Design review of a minibinder against a methyl-accepting transducer domain

The site posed the problem of covering a long helical surface on which leucine, isoleucine, valine and phenylalanine were interspersed with polar and charged side chains. A partner had to bury the greasy patches while leaving the polar groups access to water or a hydrogen-bonding partner. The target was a methyl-accepting transducer domain-containing protein from an Omnitrophica bacterium, and the starting design was an 88-residue minibinder that laid two helices along it.

Target sequence: MEKINKIVEGANLSAKGIQELKDSSKEIGDIVTTITSFVDQTNLLSLNAAIETARAGEAGRGFAVVAEEVRKLPDGSAHAAYRISQLVSKIISEIDKSVNLVISERQ

Starting binder sequence: SSVEKFMEKFGELRELAAEIKTLMKKYTKASKKLKKNKKNPEKVLEYALKMIEIIKEINKLLAKIEKVAIEMLELAKKIRKEAEEANN

All structures and effects on binding described here were computed from predictions of the complex, and none was measured. Each round made substitutions in the binder and was compared with the baseline, meaning the best design up to that point.

Round 1. With M24E, Y27N and S31A, predicted binding improved over the starting design, and all three were carried forward. Binder M24 had lain against target I31, T34 and F38, whereas E24 met F38 and Q41. Binder Y27 had rested on target F38 and hydrogen-bonded to its backbone and to Q41 and T42; the smaller N27 only grazed T42 and L45. Binder position 31 exchanged a hydrogen bond to target Q41 for nonpolar contact with L45. The binder also shifted, bringing its F6 onto target I28 and its M7 and F10 onto target S24. Removing the bulky tyrosine may have let the helices settle better, but no substitution could be credited individually.

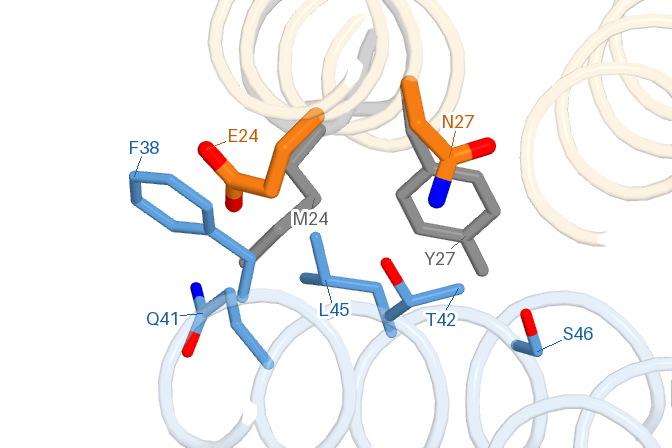
M24E and Y27N near target F38, Q41, T42 and L45, with the old binder laid onto the new pose, old side chains in gray, new ones in orange and target residues in blue. Each close-up shows one of several predicted models, with close polar atoms joined by dashes; a bond that most other predictions lack is treated as absent in the text.

Round 2. The binder bearing S1T, A17F and A48W was predicted to engage the target far less tightly than the baseline, and was discarded. Binder A48 had only skimmed the target, while the tryptophan pressed against target T42, F63, V66, A67 and V70. Binder position 17 moved from target I35 to S24 and I28, and position 1 lost a faint contact with target N12. The pose changed, separating binder F6 from target I28 and binder M7 from target S24. Large rings in place of alanines plausibly pushed the helices out of position, despite making contacts of their own.

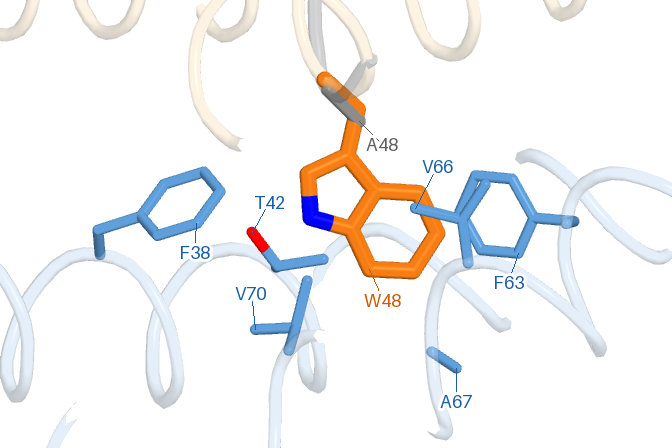
A48W among target T42, F63, V66, A67 and V70, with the old binder laid onto the new pose.

Round 3. According to the structural model, N27L, I70H and A76S decreased binding, so the baseline stood. Binder L27 settled on target F38, whereas the asparagine had lightly brushed T42 and L45. Binder H70 stayed on target L87 and binder S76 on target E94, although both were more polar than the residues they replaced. The pose shifted and recovered some contacts of the starting design, including binder F6 with target L13 and binder F10 with target E20. A hydrophobic residue at position 27 may have drawn the binder back toward that arrangement, though the other substitutions could also have contributed.

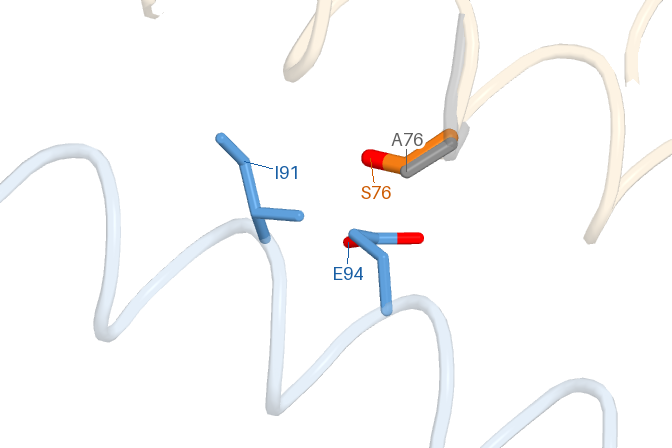
A76S beside target I91 and E94, with the old binder superimposed on the new pose.

Round 4. For V44H, A76H and N87R, predicted affinity was greatly diminished versus the baseline, and none was kept. Binder V44 had fitted against target T53 and A56; the histidine instead hydrogen-bonded to target N48 and leaned on E52 and F63. Binder H76 remained against target E94, while R87 gave up the asparagine's contact with target E105. The binder moved again, and its F6 left target I28 and I91. Larger, polar rings may have fitted poorly where compact side chains had sat, but their effects were not separated from that of the arginine.

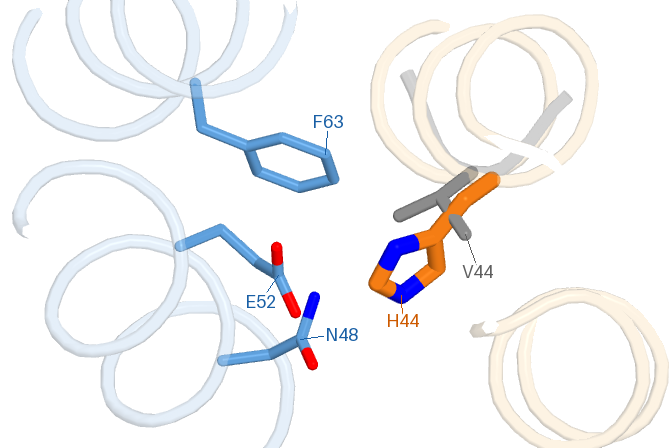
V44H with target N48, E52 and F63, the old binder overlaid on the new pose.

Round 5. I judged K21H, L49F and R80E a loss for predicted binding, and the set was dropped. Binder H21 kept the lysine's contact with target F38, and F49 lay against target V65 and V66, where leucine had scarcely reached V66. At binder position 80, a salt bridge to target E94 became a close approach of negative charges, although the backbone hydrogen bond to target S98 survived. Elsewhere, binder V44 lost target A56 and binder I55 lost target P74. Charge repulsion and the added bulk at position 49 were both possible causes, and this round could not distinguish them.

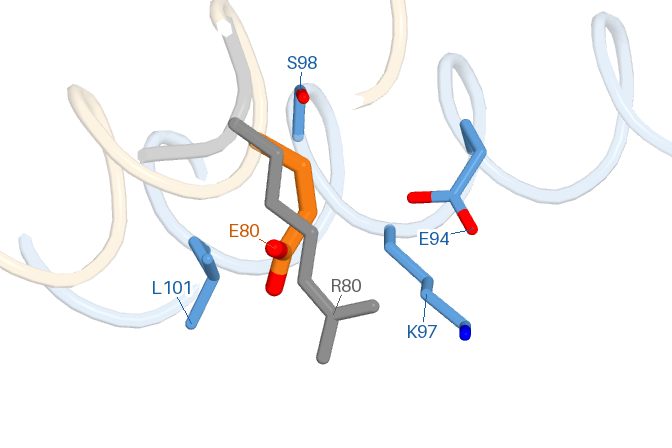
R80E near target E94, K97, S98 and L101.

Round 6. With K21E alone, computed binding improved relative to the baseline, and this design became the new baseline. Lysine and glutamate both lay against target F38, so the contacts did not explain the gain. Either side chain can rest its methylene groups on an aromatic ring while keeping its charged tip in water. Removing the positive charge may have helped through longer-range electrostatics or an effect on the binder's own helix.

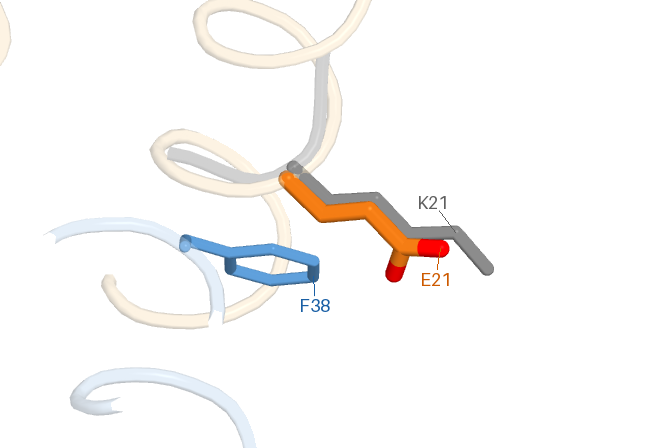
K21E beside target F38.

Round 7. The binder bearing S2T, F10A and A83I was expected to engage the target about as tightly as the baseline, and was not adopted. Binder position 2 lost its backbone hydrogen bond to target G10. Binder F10 had covered target S24, E27, I28 and I31, whereas alanine made only glancing contact with S24 and I28. Conversely, binder I83 nestled among target A11, L13, S98, L101 and V102, a patch that alanine had hardly reached. The gains and losses may have cancelled, or each may have mattered little.

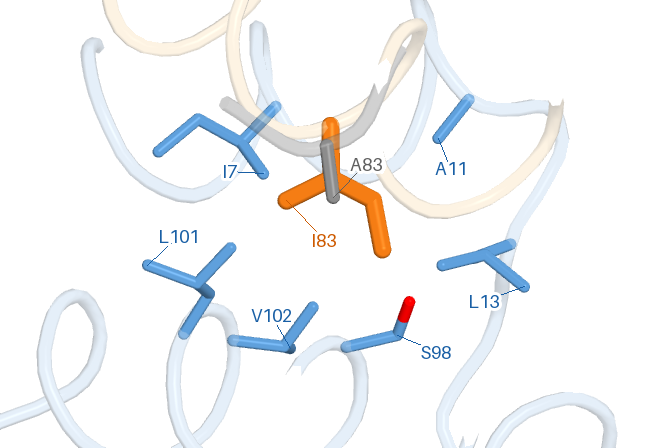
A83I among target A11, L13, S98, L101 and V102.

Round 8. In the structural model, L45M left binding essentially unaffected, and leucine was retained. Both side chains contacted target F63 and V66, suggesting that a flexible methionine could cover this nonpolar patch as well as a branched leucine. The hydrogen bond from binder E24 to target Q41 disappeared without evident cost.

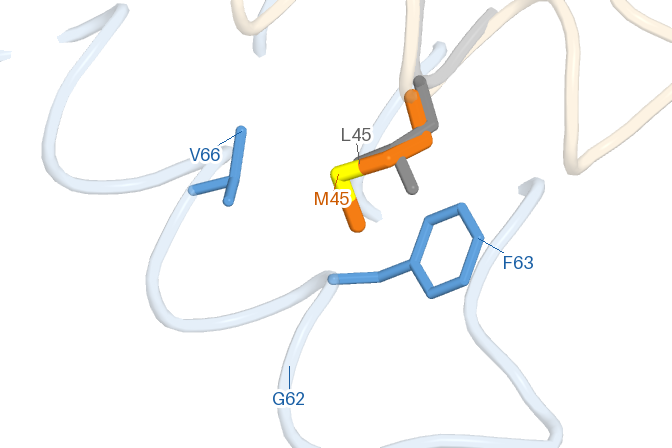
L45M against target G62, F63 and V66.

Round 9. For I52V, predicted affinity stayed near that of the baseline, which remained in place. Valine was shorter by one carbon but still reached target E69, V70 and L73, and binder A48 gained contact with target T53. Keeping a branched hydrophobic side chain apparently preserved the local fit.

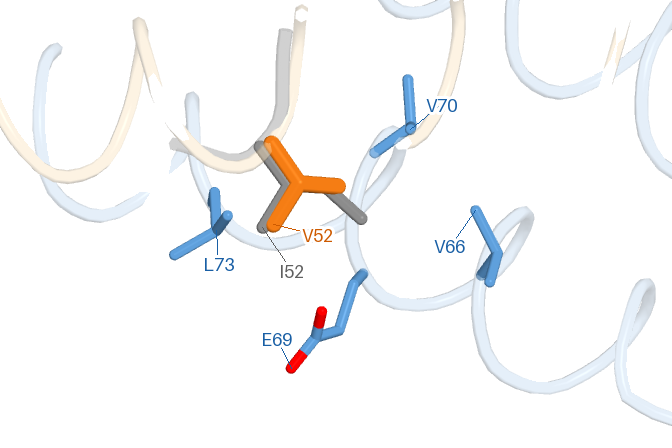
I52V facing target V66, E69, V70 and L73.

Round 10. I rated E21W, R80D and N87L neutral for predicted binding, and none was carried forward. Binder W21 stayed on target F38, and L87 reached target L101 as well as E105. Binder D80 lost the salt bridge and put a negative charge near target E94, but added a hydrogen bond to target S98. The bridge was therefore dispensable in this combination, which cautioned against blaming round 5 on charge reversal alone. The new contacts may have compensated for its loss.

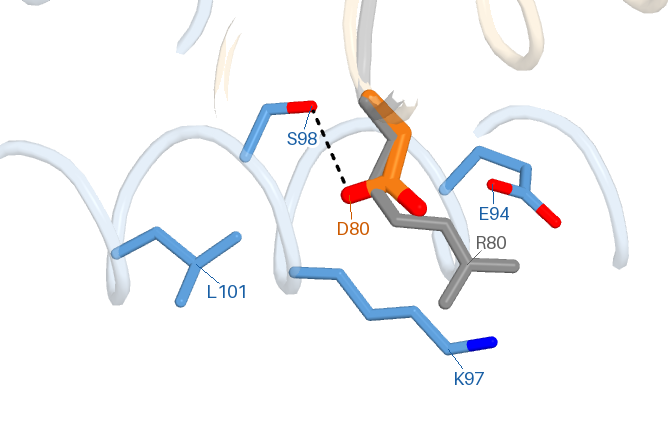
R80D near target E94, K97, S98 and L101.

Round 11. With R80K, modelled binding persisted almost unchanged, and the baseline kept arginine. Lysine reproduced the salt bridge to target E94 and the backbone hydrogen bond to target S98, and likewise sat near the positive charge of target K97. Nothing here appeared to require the particular shape of arginine's guanidinium group.

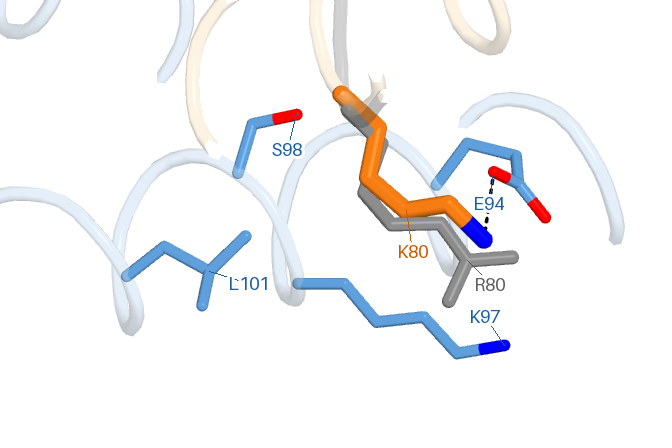
R80K alongside target E94, K97 and S98.

Round 12. The binder bearing E84K was predicted to hold the target about as tightly as the baseline, and was set aside. Both residues rested against target L101. Since reversing the charge made little difference, the contact probably relied on the hydrocarbon portion of the side chain.

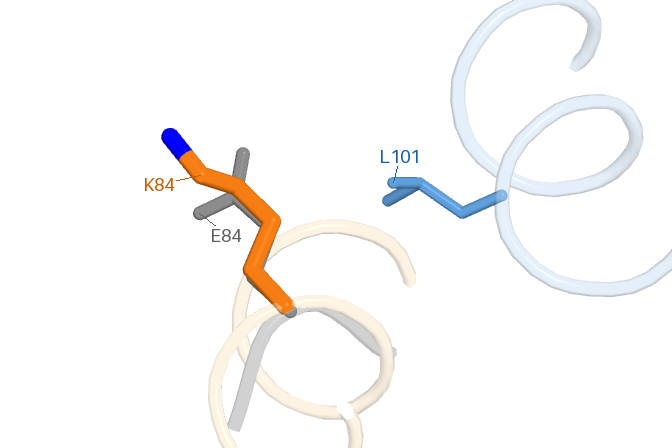
E84K next to target L101.

Round 13. According to the model, S1G had no appreciable effect on binding, so serine stayed. This terminal binder residue had only brushed target G10, and glycine made no lasting contact. There was probably little interaction to lose at the end of the chain.

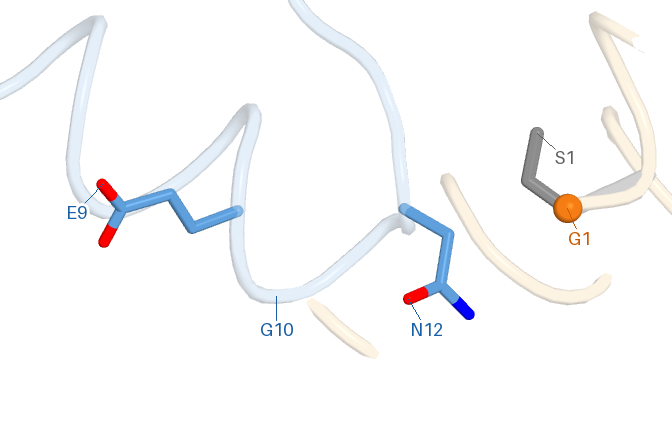
S1G near target E9, G10 and N12.

Round 14. For N59Q, I79V and E84V, computed affinity was roughly retained, and the baseline did not change. Binder N59 had hydrogen-bonded to both the side chain and backbone of target S77. The longer glutamine kept a bond to S77 and reached the backbone of target L73 instead. Binder position 79 exchanged target L21 for L13, V84 stayed on target L101, and binder R80 lost its backbone bond to target S98. Either amide at position 59 seemed able to satisfy this polar spot.

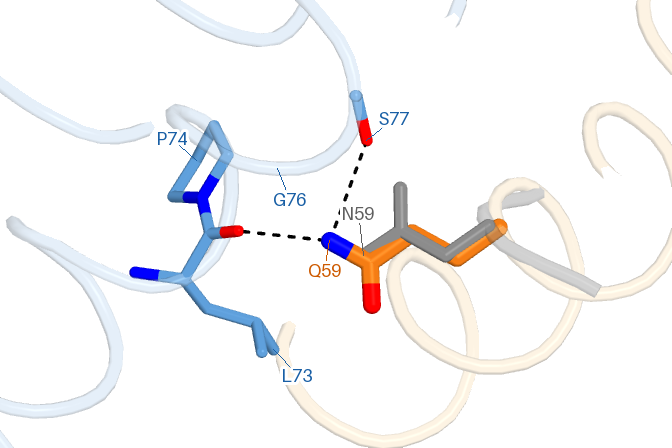
N59Q beside target L73, P74, G76 and S77.

Round 15. I considered I52A neutral for predicted binding, and isoleucine was kept. Alanine still touched target E69 but no longer reached V70 or L73, while binder A48 picked up target T53. Losing this much hydrophobic contact often carries a cost. Here, the rest of the long interface may have been enough to hold the helix in place.

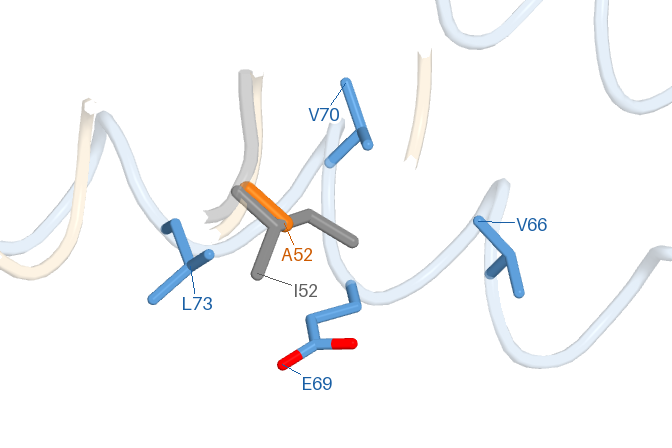
I52A opposite target V66, E69, V70 and L73.

Round 16. With F10S, predicted binding remained level with the baseline, and the substitution was not taken up. The ring's broad contact with target S24, E27, I28 and I31 gave way to a hydrogen bond to S24. Binder F6 lost target I28, while binder I65 gained target I35, as had also happened in round 7. Together, those rounds suggested that the aromatic ring at position 10 was less important than its coverage implied.

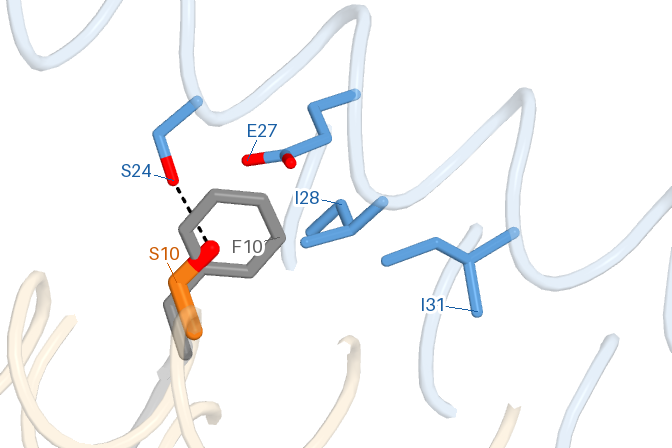
F10S near target S24, E27, I28 and I31.

Round 17. The binder bearing I52V, I70K and N87L was modelled as engaging the target about as tightly as the baseline, and did not replace it. Binder V52 again preserved contact with target E69, V70 and L73. Binder K70 lay on target L87, presumably using its methylene chain as isoleucine had used its branched one. Leucine at binder position 87 added target L101 to the existing E105 contact, once more without a net gain for the design.

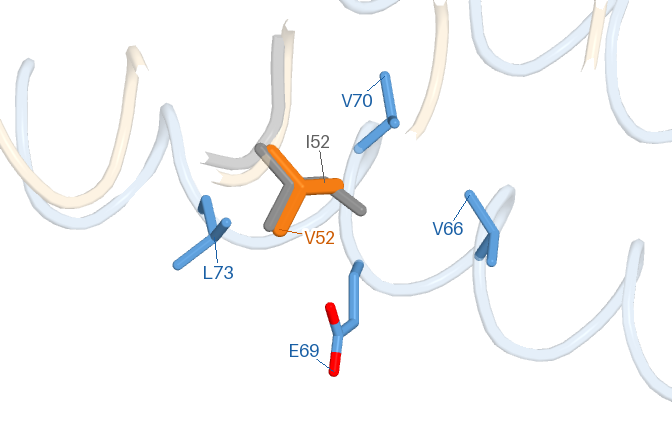
I52V with target V66, E69, V70 and L73.

The best design overall came from round 6 and carried K21E, M24E, Y27N and S31A, all on the first helix. Its predicted binding was far better than that of the starting design, and its interface was modelled with confidence.

Final binder sequence: SSVEKFMEKFGELRELAAEIETLEKKNTKAAKKLKKNKKNPEKVLEYALKMIEIIKEINKLLAKIEKVAIEMLELAKKIRKEAEEANN

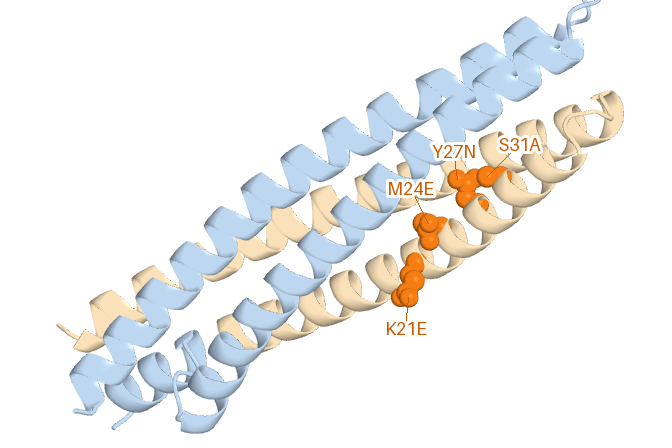
The whole final complex, with the target in pale blue, the binder in pale orange and side chains that differ from the start as orange spheres.

The predictions favored a binder with glutamates at positions 21 and 24 beside target F38, asparagine at 27, and alanine at 31 against target L45. Only the benefit of K21E was isolated. Hydrophobic contact ran along the interface: binder F6 and M72 met target I28 and I91, binder L45 met target F63 and V66, binder I55 met target L73, and binder L62 and I65 met target I84. Polar links included an amide at binder position 59 facing target S77, and salt bridges from binder R14 and E66 to target E27 and R83, respectively. Most of these hydrophobic and polar positions were never varied, so their importance was inferred from the structure.

The predictions tolerated smaller residues at binder positions 10 and 52, methionine at 45, lysine at 80 and either charge at 84, without rewarding any of them. They most strongly disfavored the combinations that put large aromatics at 17 and 48 or histidines at 44 and 76, both of which displaced the binder. The sets containing N27L and L49F also fared worse. On this evidence, the target was best served by compact side chains at binder positions 17, 44, 48 and 76, a small polar residue at 27, and avoidance of added bulk that gained local contacts at the expense of the overall fit.